User: The target is a transcriptional repressor from a Geminicoccaceae bacterium, or possibly one domain of it: MARRDMRKGSAADEERGLRSAELHCAGQGLSLTPLRRRVLEIVLAAGRPVGAYDIIAELARERGKTAPPTVYRALDFLASARLIHKVHSLNAWLACSLDGDECGDERRHTAELLICRSCGSARELVDDGLRRQIQETARAVGFLADGIVLEVQGLCLDCR

The starting design is an 81-residue minibinder: PSRRRLERLMEELIDEIEDILDEIFEEIFDELIKEASGKDGGDDKGGKKIADELMERLYRMYKQIREFLKKQIKEIIEKLA

In silico complex, binder last:
């Protein structure tokens, strides 16, 4: 019962997310090296935004010293491959939900997140109308928007 | 020809510079992590947040230095060839 209620960070969810990431990388001609894969696993297992300090500490327990620049390069790769999102307000990373990425829009993937300021949970905000309105507003002032970063602070259902 | 030799020497120079940068930044990062973990008498969430901020700034500097050097070396090769 409790394991089913804690789906985020479950072993089944992690395996499914990792398998999807491997398929995504293979389809894009990208290399998901062992380190990149392990960093992604750590972010997936956290189930919430996780900072670089904690990622480096987890790697050190398993494989000995891991150079922080190498970890940051792995995070840059995973973010550019759209497998994780940078949560700027928390200086942390969150695994991308592939279900939310299937929107069928030819447009670029956007980083729009809802962040609970109490428990630190985060989830992707998927709303084509909001994204379209922001782009239209930018266009009206002569700005071509080719990326949106939006972080909404608040309280999740459990913390309100 | 001299262009091919110059390109090989510049690639070797870039590799050496990157190795030196990696070593320097690894030492700085190691000290930051050690200090953040070694200050645990109680809640140390502030230490981890500061360490994350400093590490990200250092990594950003590392990237900027690396990219700048590669660009300058590439321009030198183009002028000499």
């Amino acid at each position: 019962m409790a394991r089913r209620d804690m789906r985020k960070g479950s072993a089944a969810d992690e395996e499914r997310g990792l398998r999807s990431a491997e398929l995504h990388c293979a389809g894009q001609g990208l290399s998901l090296t062992p380190l990149r894969r392990r960093v992604l696993e750590i972010v997936l297992a956290a189930g919430r935004p996780v900072g670089a300090y904690d990622i480096i500490a987890e790697l050190a327990r398993e494989r000995g010293k891991t150079a922080p620049p190498t970890v940051y390069r792995a995070l840059d790769f995973l973010a550019s491959a759209r497998l994780i999102h940078k949560v700027h307000s928390l200086n942390a990373w969150l695994a991308c939900s592939l279900d939310g990425d299937e929107c069928g829009d030819e447009r670029r993937h956007t980083a729009e997140l809802l962040i609970c300021r109490s428990c630190g949970s985060a989830r992707e905000l998927v709303d084509d109308g909001l994204r379209r309105q922001i782009q239209e507003t930018a266009r009206a002032v002569g700005f071509l928007a080719d990326g949106i970063v939006l972080e909404v602070q608040g309280l999740c259902l459990d913390c309100r | 020809p001299s262009r091919r030799r110059l390109e090989r020497l510049m690639e070797e120079l870039i590799d050496e510079i990157e190795d030196i940068l990696d070593e320097i930044f690894e030492e700085i990062f190691d000290e930051l992590i050690k200090e953040a973990s070694g200050k645990d008498g109680g809640d140390d969430k502030g230490g981890k947040k500061i360490a994350d901020e400093l590490m990200e700034r250092l990594y950003r500097m590392y990237k900027q230095i690396r990219e700048f050097l590669k660009k300058q070396i590439k321009e030198i090769i183009e002028k000499l060839a």

Where do they meet?

Advisor: All structures and binding outcomes here come from computation rather than measurement. The binder's two helices lie across a largely helical patch of the target. Target Y53, I56, P68, P69 and Y72 offer surfaces for packing, while target D54, R73, D76, K86 and N91 offer charged and polar partners.

User: For the first step, does the binder mutation I33->A compromise recognition of the target?

Advisor: No, predicted recognition is essentially unaffected. In helix 1, alanine still rests against target Y53, as isoleucine does. Nearby contacts rearrange, with binder F29 moving from target P69 to Y53, which may offset the lost bulk. The starting design remains the running best.

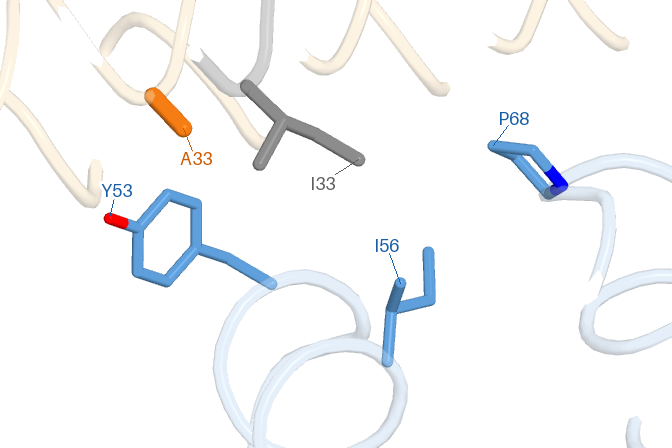
I33->A near target Y53, I56 and P68, with the old side chain gray, the new one orange and target residues blue. Here and below, any dashes link polar atoms that lie close in one sampled model; the discussion ignores those that don't recur across predictions.

User: I'm planning to introduce Y59->L. What happens to binding?

Advisor: Predicted binding decreases, so tyrosine stays. From helix 2, it packs against target P69, Y72, R73 and D76 and hydrogen-bonds to D76. Leucine keeps only Y72 and R73. The pose also shifts, breaking the salt bridge from binder K48 to target D54. Leucine may fill this space less well than a flat ring.

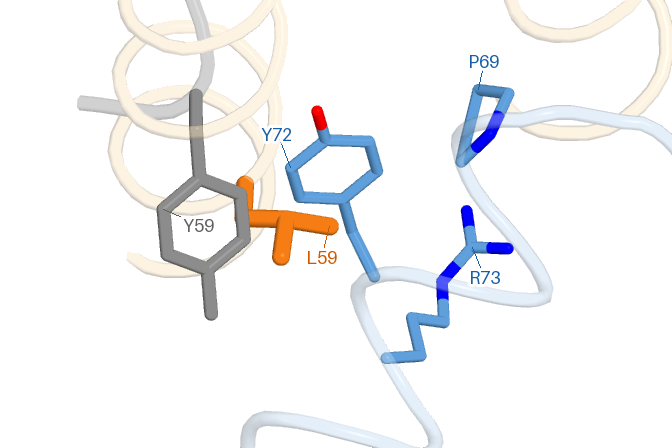
Y59->L with target P69, Y72 and R73, the old binder overlaid on the new pose.

User: How does E26->K alter the interaction?

Advisor: The modelled interaction is about the same, and the mutation is not kept. Both side chains lie against target A67 from helix 1. Since the charge can be reversed, it seems to matter little here.

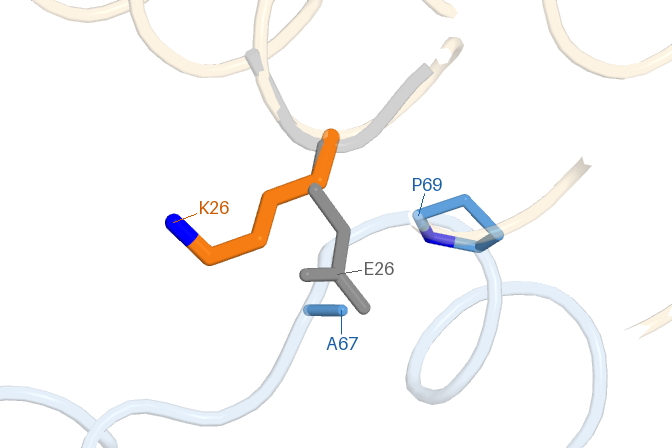
E26->K beside target A67 and P69.

User: Does F29->M weaken the interaction?

Advisor: No, it is predicted to tighten, making this the running best. Methionine in helix 1 covers target P68 and P69, just as phenylalanine does, while binder M55 loses contact with target A52. The contacts don't explain the gain, though a flexible side chain may fit the proline rings more comfortably.

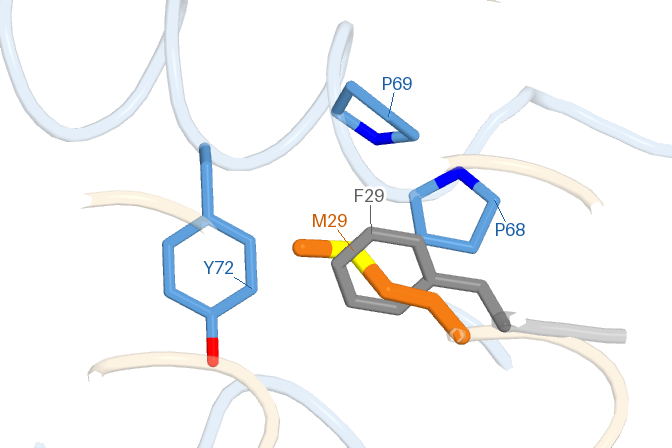
F29->M with target P68, P69 and Y72.

User: Following K48->F, how does the binder compare with the running best?

Advisor: It is predicted to bind far worse, so lysine stays. K48 in helix 2 lies along target Y53 and forms a salt bridge with target D54. With phenylalanine, the complex has no reliable placement, so its contacts can't be read. Losing the positive partner for D54 is a plausible cause.

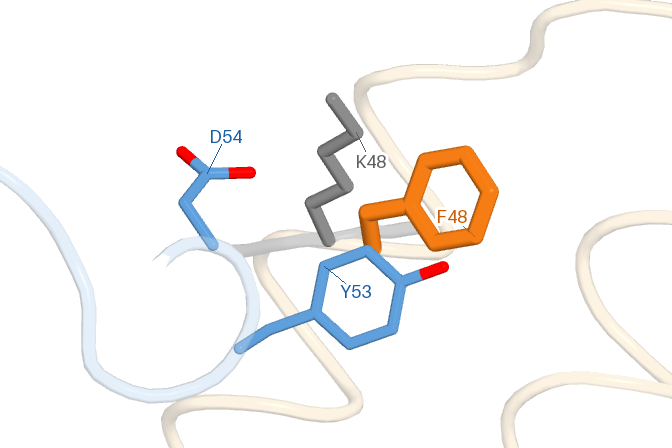
K48->F with target Y53 and D54.

User: Does E26->G compromise recognition?

Advisor: No, predicted recognition improves, and glycine joins M29 in the running best. Before the mutation, E26 forms a salt bridge with target K65 and presses against target A67 and P69. Glycine only grazes target P68 and P69, but binder D30 now reaches P68, and binder E56 settles against target N91. Removing the side chain may let the helix seat better, despite glycine's usual cost to helix stability.

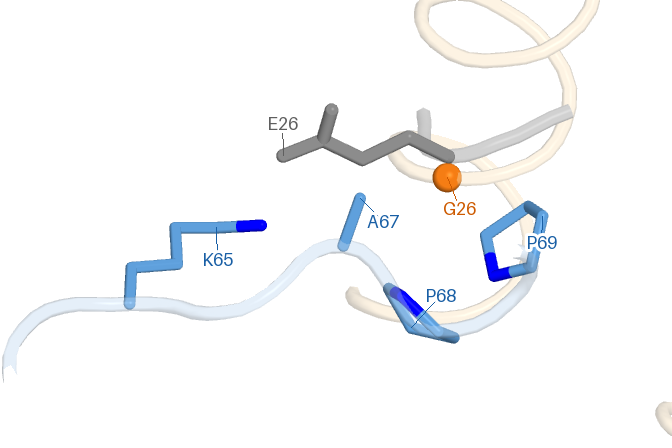
E26->G with target K65, A67, P68 and P69.

User: Suppose I introduce K48->R. What happens to binding?

Advisor: Predicted binding stays put, and lysine is retained. Arginine preserves both the packing on target Y53 and the salt bridge to target D54, though binder E56 loses its packing against target N91. Together with the phenylalanine result, this suggests that the position needs a long, positive side chain.

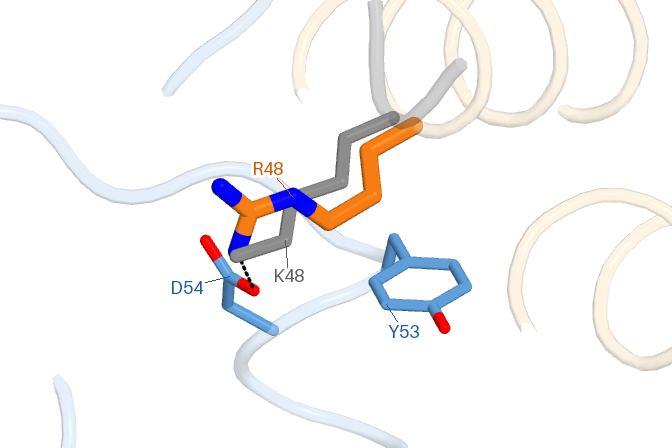
K48->R beside target Y53 and D54.

User: State how G26->F alters the interaction.

Advisor: The predicted interaction is greatly diminished, so glycine stays. Where glycine barely meets the target, phenylalanine lies against target K65, T66, A67 and P68. However, binder D30 loses target P68, and binder D52 loses target G51. The ring probably props the helix away from its preferred seat. Glycine's lead over the flexible glutamate fits the idea that space is tight.

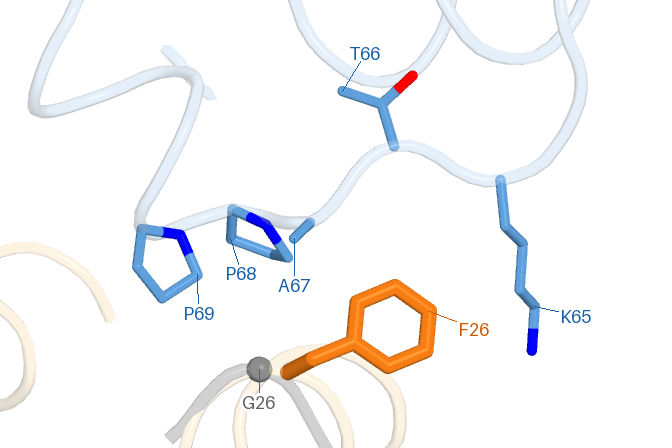
G26->F with the target stretch from K65 to P69.

User: Does D30->T weaken the interaction?

Advisor: No, the computed interaction is essentially unaffected, and D30 stays. This helix 1 aspartate pairs with target K65 and packs against target P68. Threonine loses the salt bridge and only brushes P68, so those contacts appear dispensable.

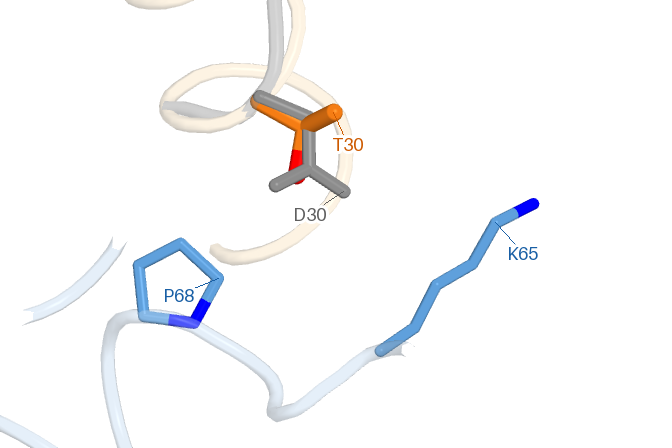
D30->T near target K65 and P68.

User: With S37->K, how does the binder compare with the running best?

Advisor: It is predicted to bind comparably, so serine stays. In helix 1, S37 makes a backbone hydrogen bond to target Y53, whereas lysine hardly reaches that residue. The bond seems to contribute little.

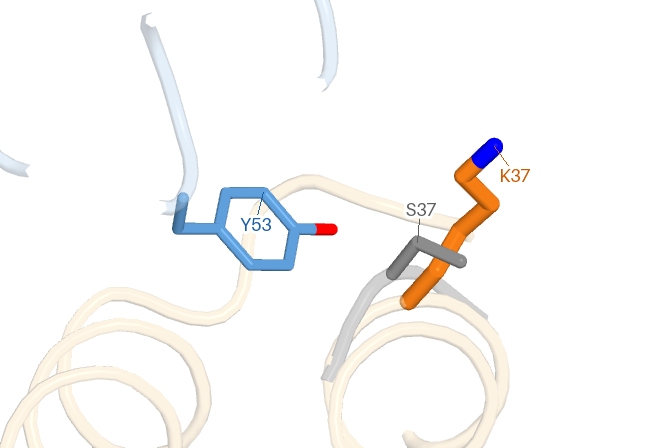
S37->K beside target Y53.

User: Does I33->L compromise recognition?

Advisor: No, predicted recognition holds steady, and isoleucine stays. Both residues pack against target Y53 and I56, although with leucine, binder M55 loses target Y53 and binder E56 loses its packing on target N91. As alanine is also tolerated, the exact hydrophobic shape seems unimportant.

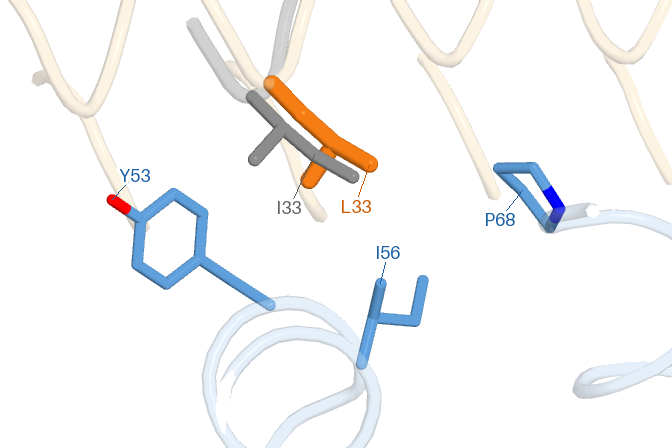
I33->L with target Y53, I56 and P68.

User: What happens to binding if I introduce Y59->F?

Advisor: Predicted binding is about level, and tyrosine is retained. Phenylalanine gives up the hydrogen bond and packing with target D76, keeps target Y72 and R73, and adds target P69. Leucine also lacks that bond but fares worse in the earlier step, which suggests that the aromatic ring matters more than the hydroxyl.

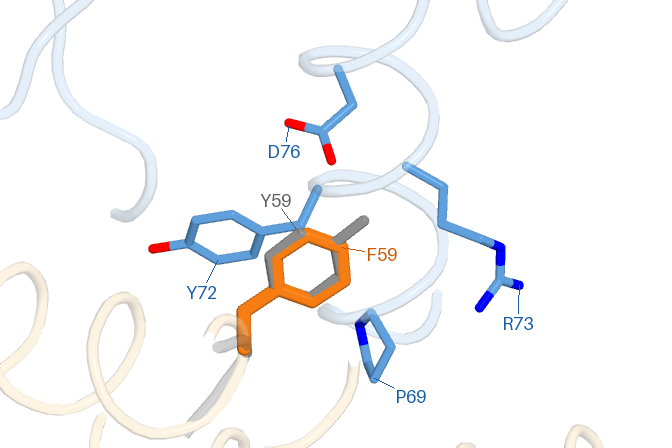
Y59->F with target P69, Y72, R73 and D76.

User: How does the binder's E53->Q alter the interaction?

Advisor: It leaves the modelled interaction much as it is, and is not carried forward. Glutamate and glutamine both only skim target N91 from helix 2, so removing the charge probably has little to disturb.

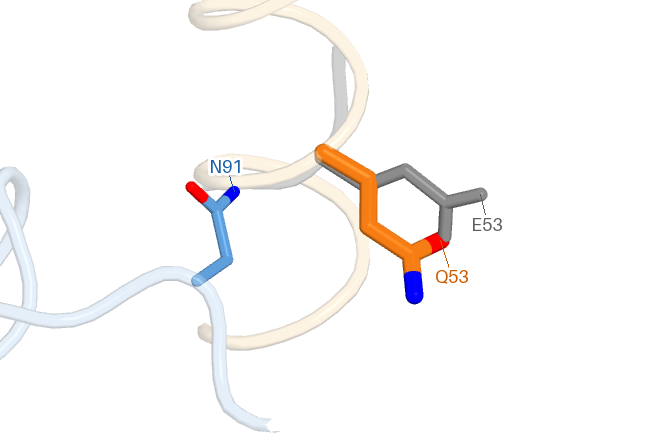
Binder E53->Q near target N91.

User: Does A36->I weaken the interaction?

Advisor: No, the prediction hardly changes, so alanine stays. From helix 1, alanine packs against target Y53, while the larger isoleucine makes only glancing contact. Binder D30 gains packing against target K65, but the extra bulk brings no evident benefit.

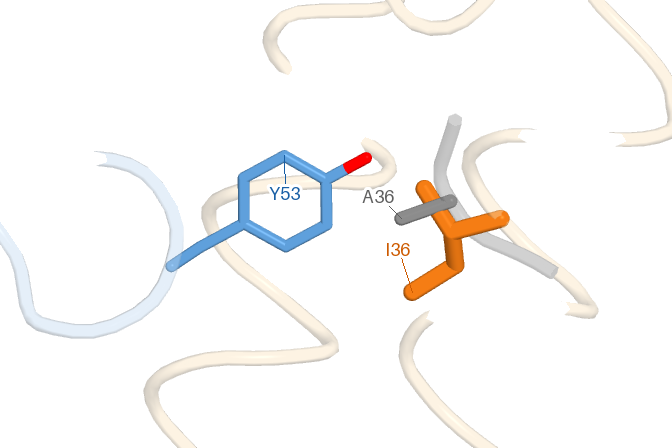
A36->I beside target Y53.

User: After the binder's E56->S, how does it compare with the running best?

Advisor: Predicted binding is comparable, and glutamate stays. In helix 2, it forms a salt bridge with target K86 and rests against target N91. Serine only brushes those two and target Y72, and binder D52 loses its backbone hydrogen bond to N91. These polar contacts may add little because water competes for them.

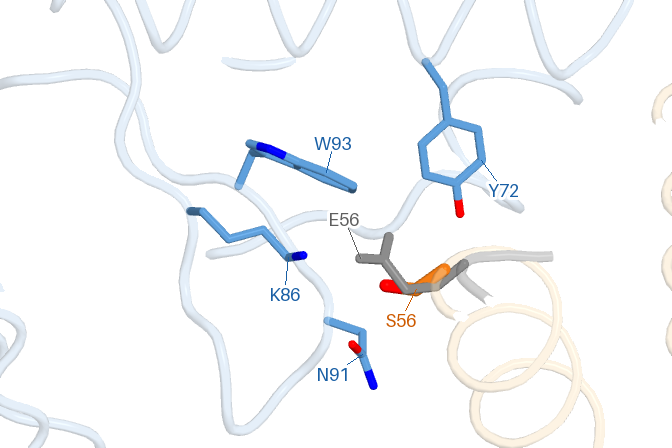
Binder E56->S with target Y72, K86, N91 and W93.

User: Does R66->Y compromise recognition?

Advisor: No, predicted recognition improves, and this becomes the running best. Neither residue at this helix 2 position makes lasting contact with the target. Elsewhere, binder E18 gains packing and a salt bridge with target R73, and binder Y62 packs against target P69. The effect is presumably indirect, perhaps through removing a positive charge or adjusting the helices, but the contacts don't establish how.

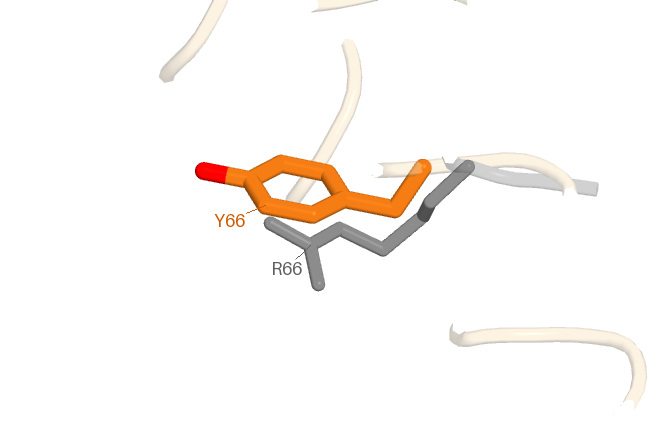
R66->Y, with no target residue close enough to be drawn.

User: Which design is best overall?

Advisor: The one carrying F29->M + E26->G + R66->Y. It is predicted to bind far better than the starting design, and its interface is modelled with confidence.

Its sequence is: PSRRRLERLMEELIDEIEDILDEIFGEIMDELIKEASGKDGGDDKGGKKIADELMERLYRMYKQIYEFLKKQIKEIIEKLA

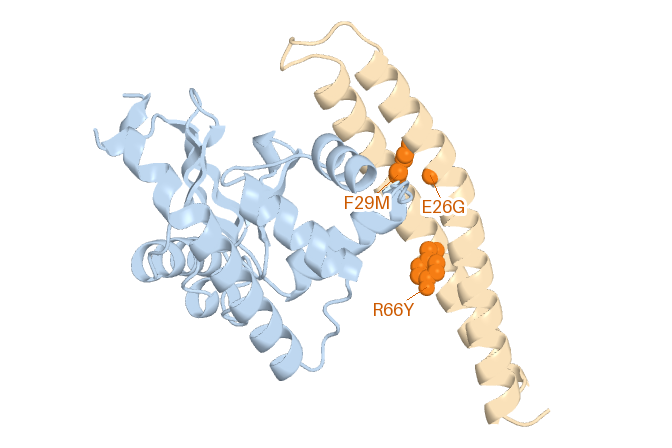
The final complex, with the target pale blue, the binder pale orange and the side chains that differ from the start as orange spheres.

User: What does this target want from a binder?

Advisor: The predictions favor a positive side chain, lysine or arginine, at binder position 48 facing target D54, and an aromatic ring at binder 59 against target Y72 and R73. By the target's P68 and P69, they favor methionine over phenylalanine at binder 29 and glycine at binder 26. Tyrosine at binder 66 is preferred to arginine, apparently indirectly.

Binder M55 packs against target Y53, I56 and Y72, and binder D52 hydrogen-bonds to target Y53 and N91. Binder E18, D22 and Y62 engage target R73, while binder K63 pairs with target D76. None of these binder residues is mutated here, so their importance is untested. Binder positions 30, 33, 36, 37, 53 and 56 tolerate the substitutions tried, without gain.

The predictions argue against leucine at binder 59 and, most strongly, against phenylalanine at binder 48 or 26.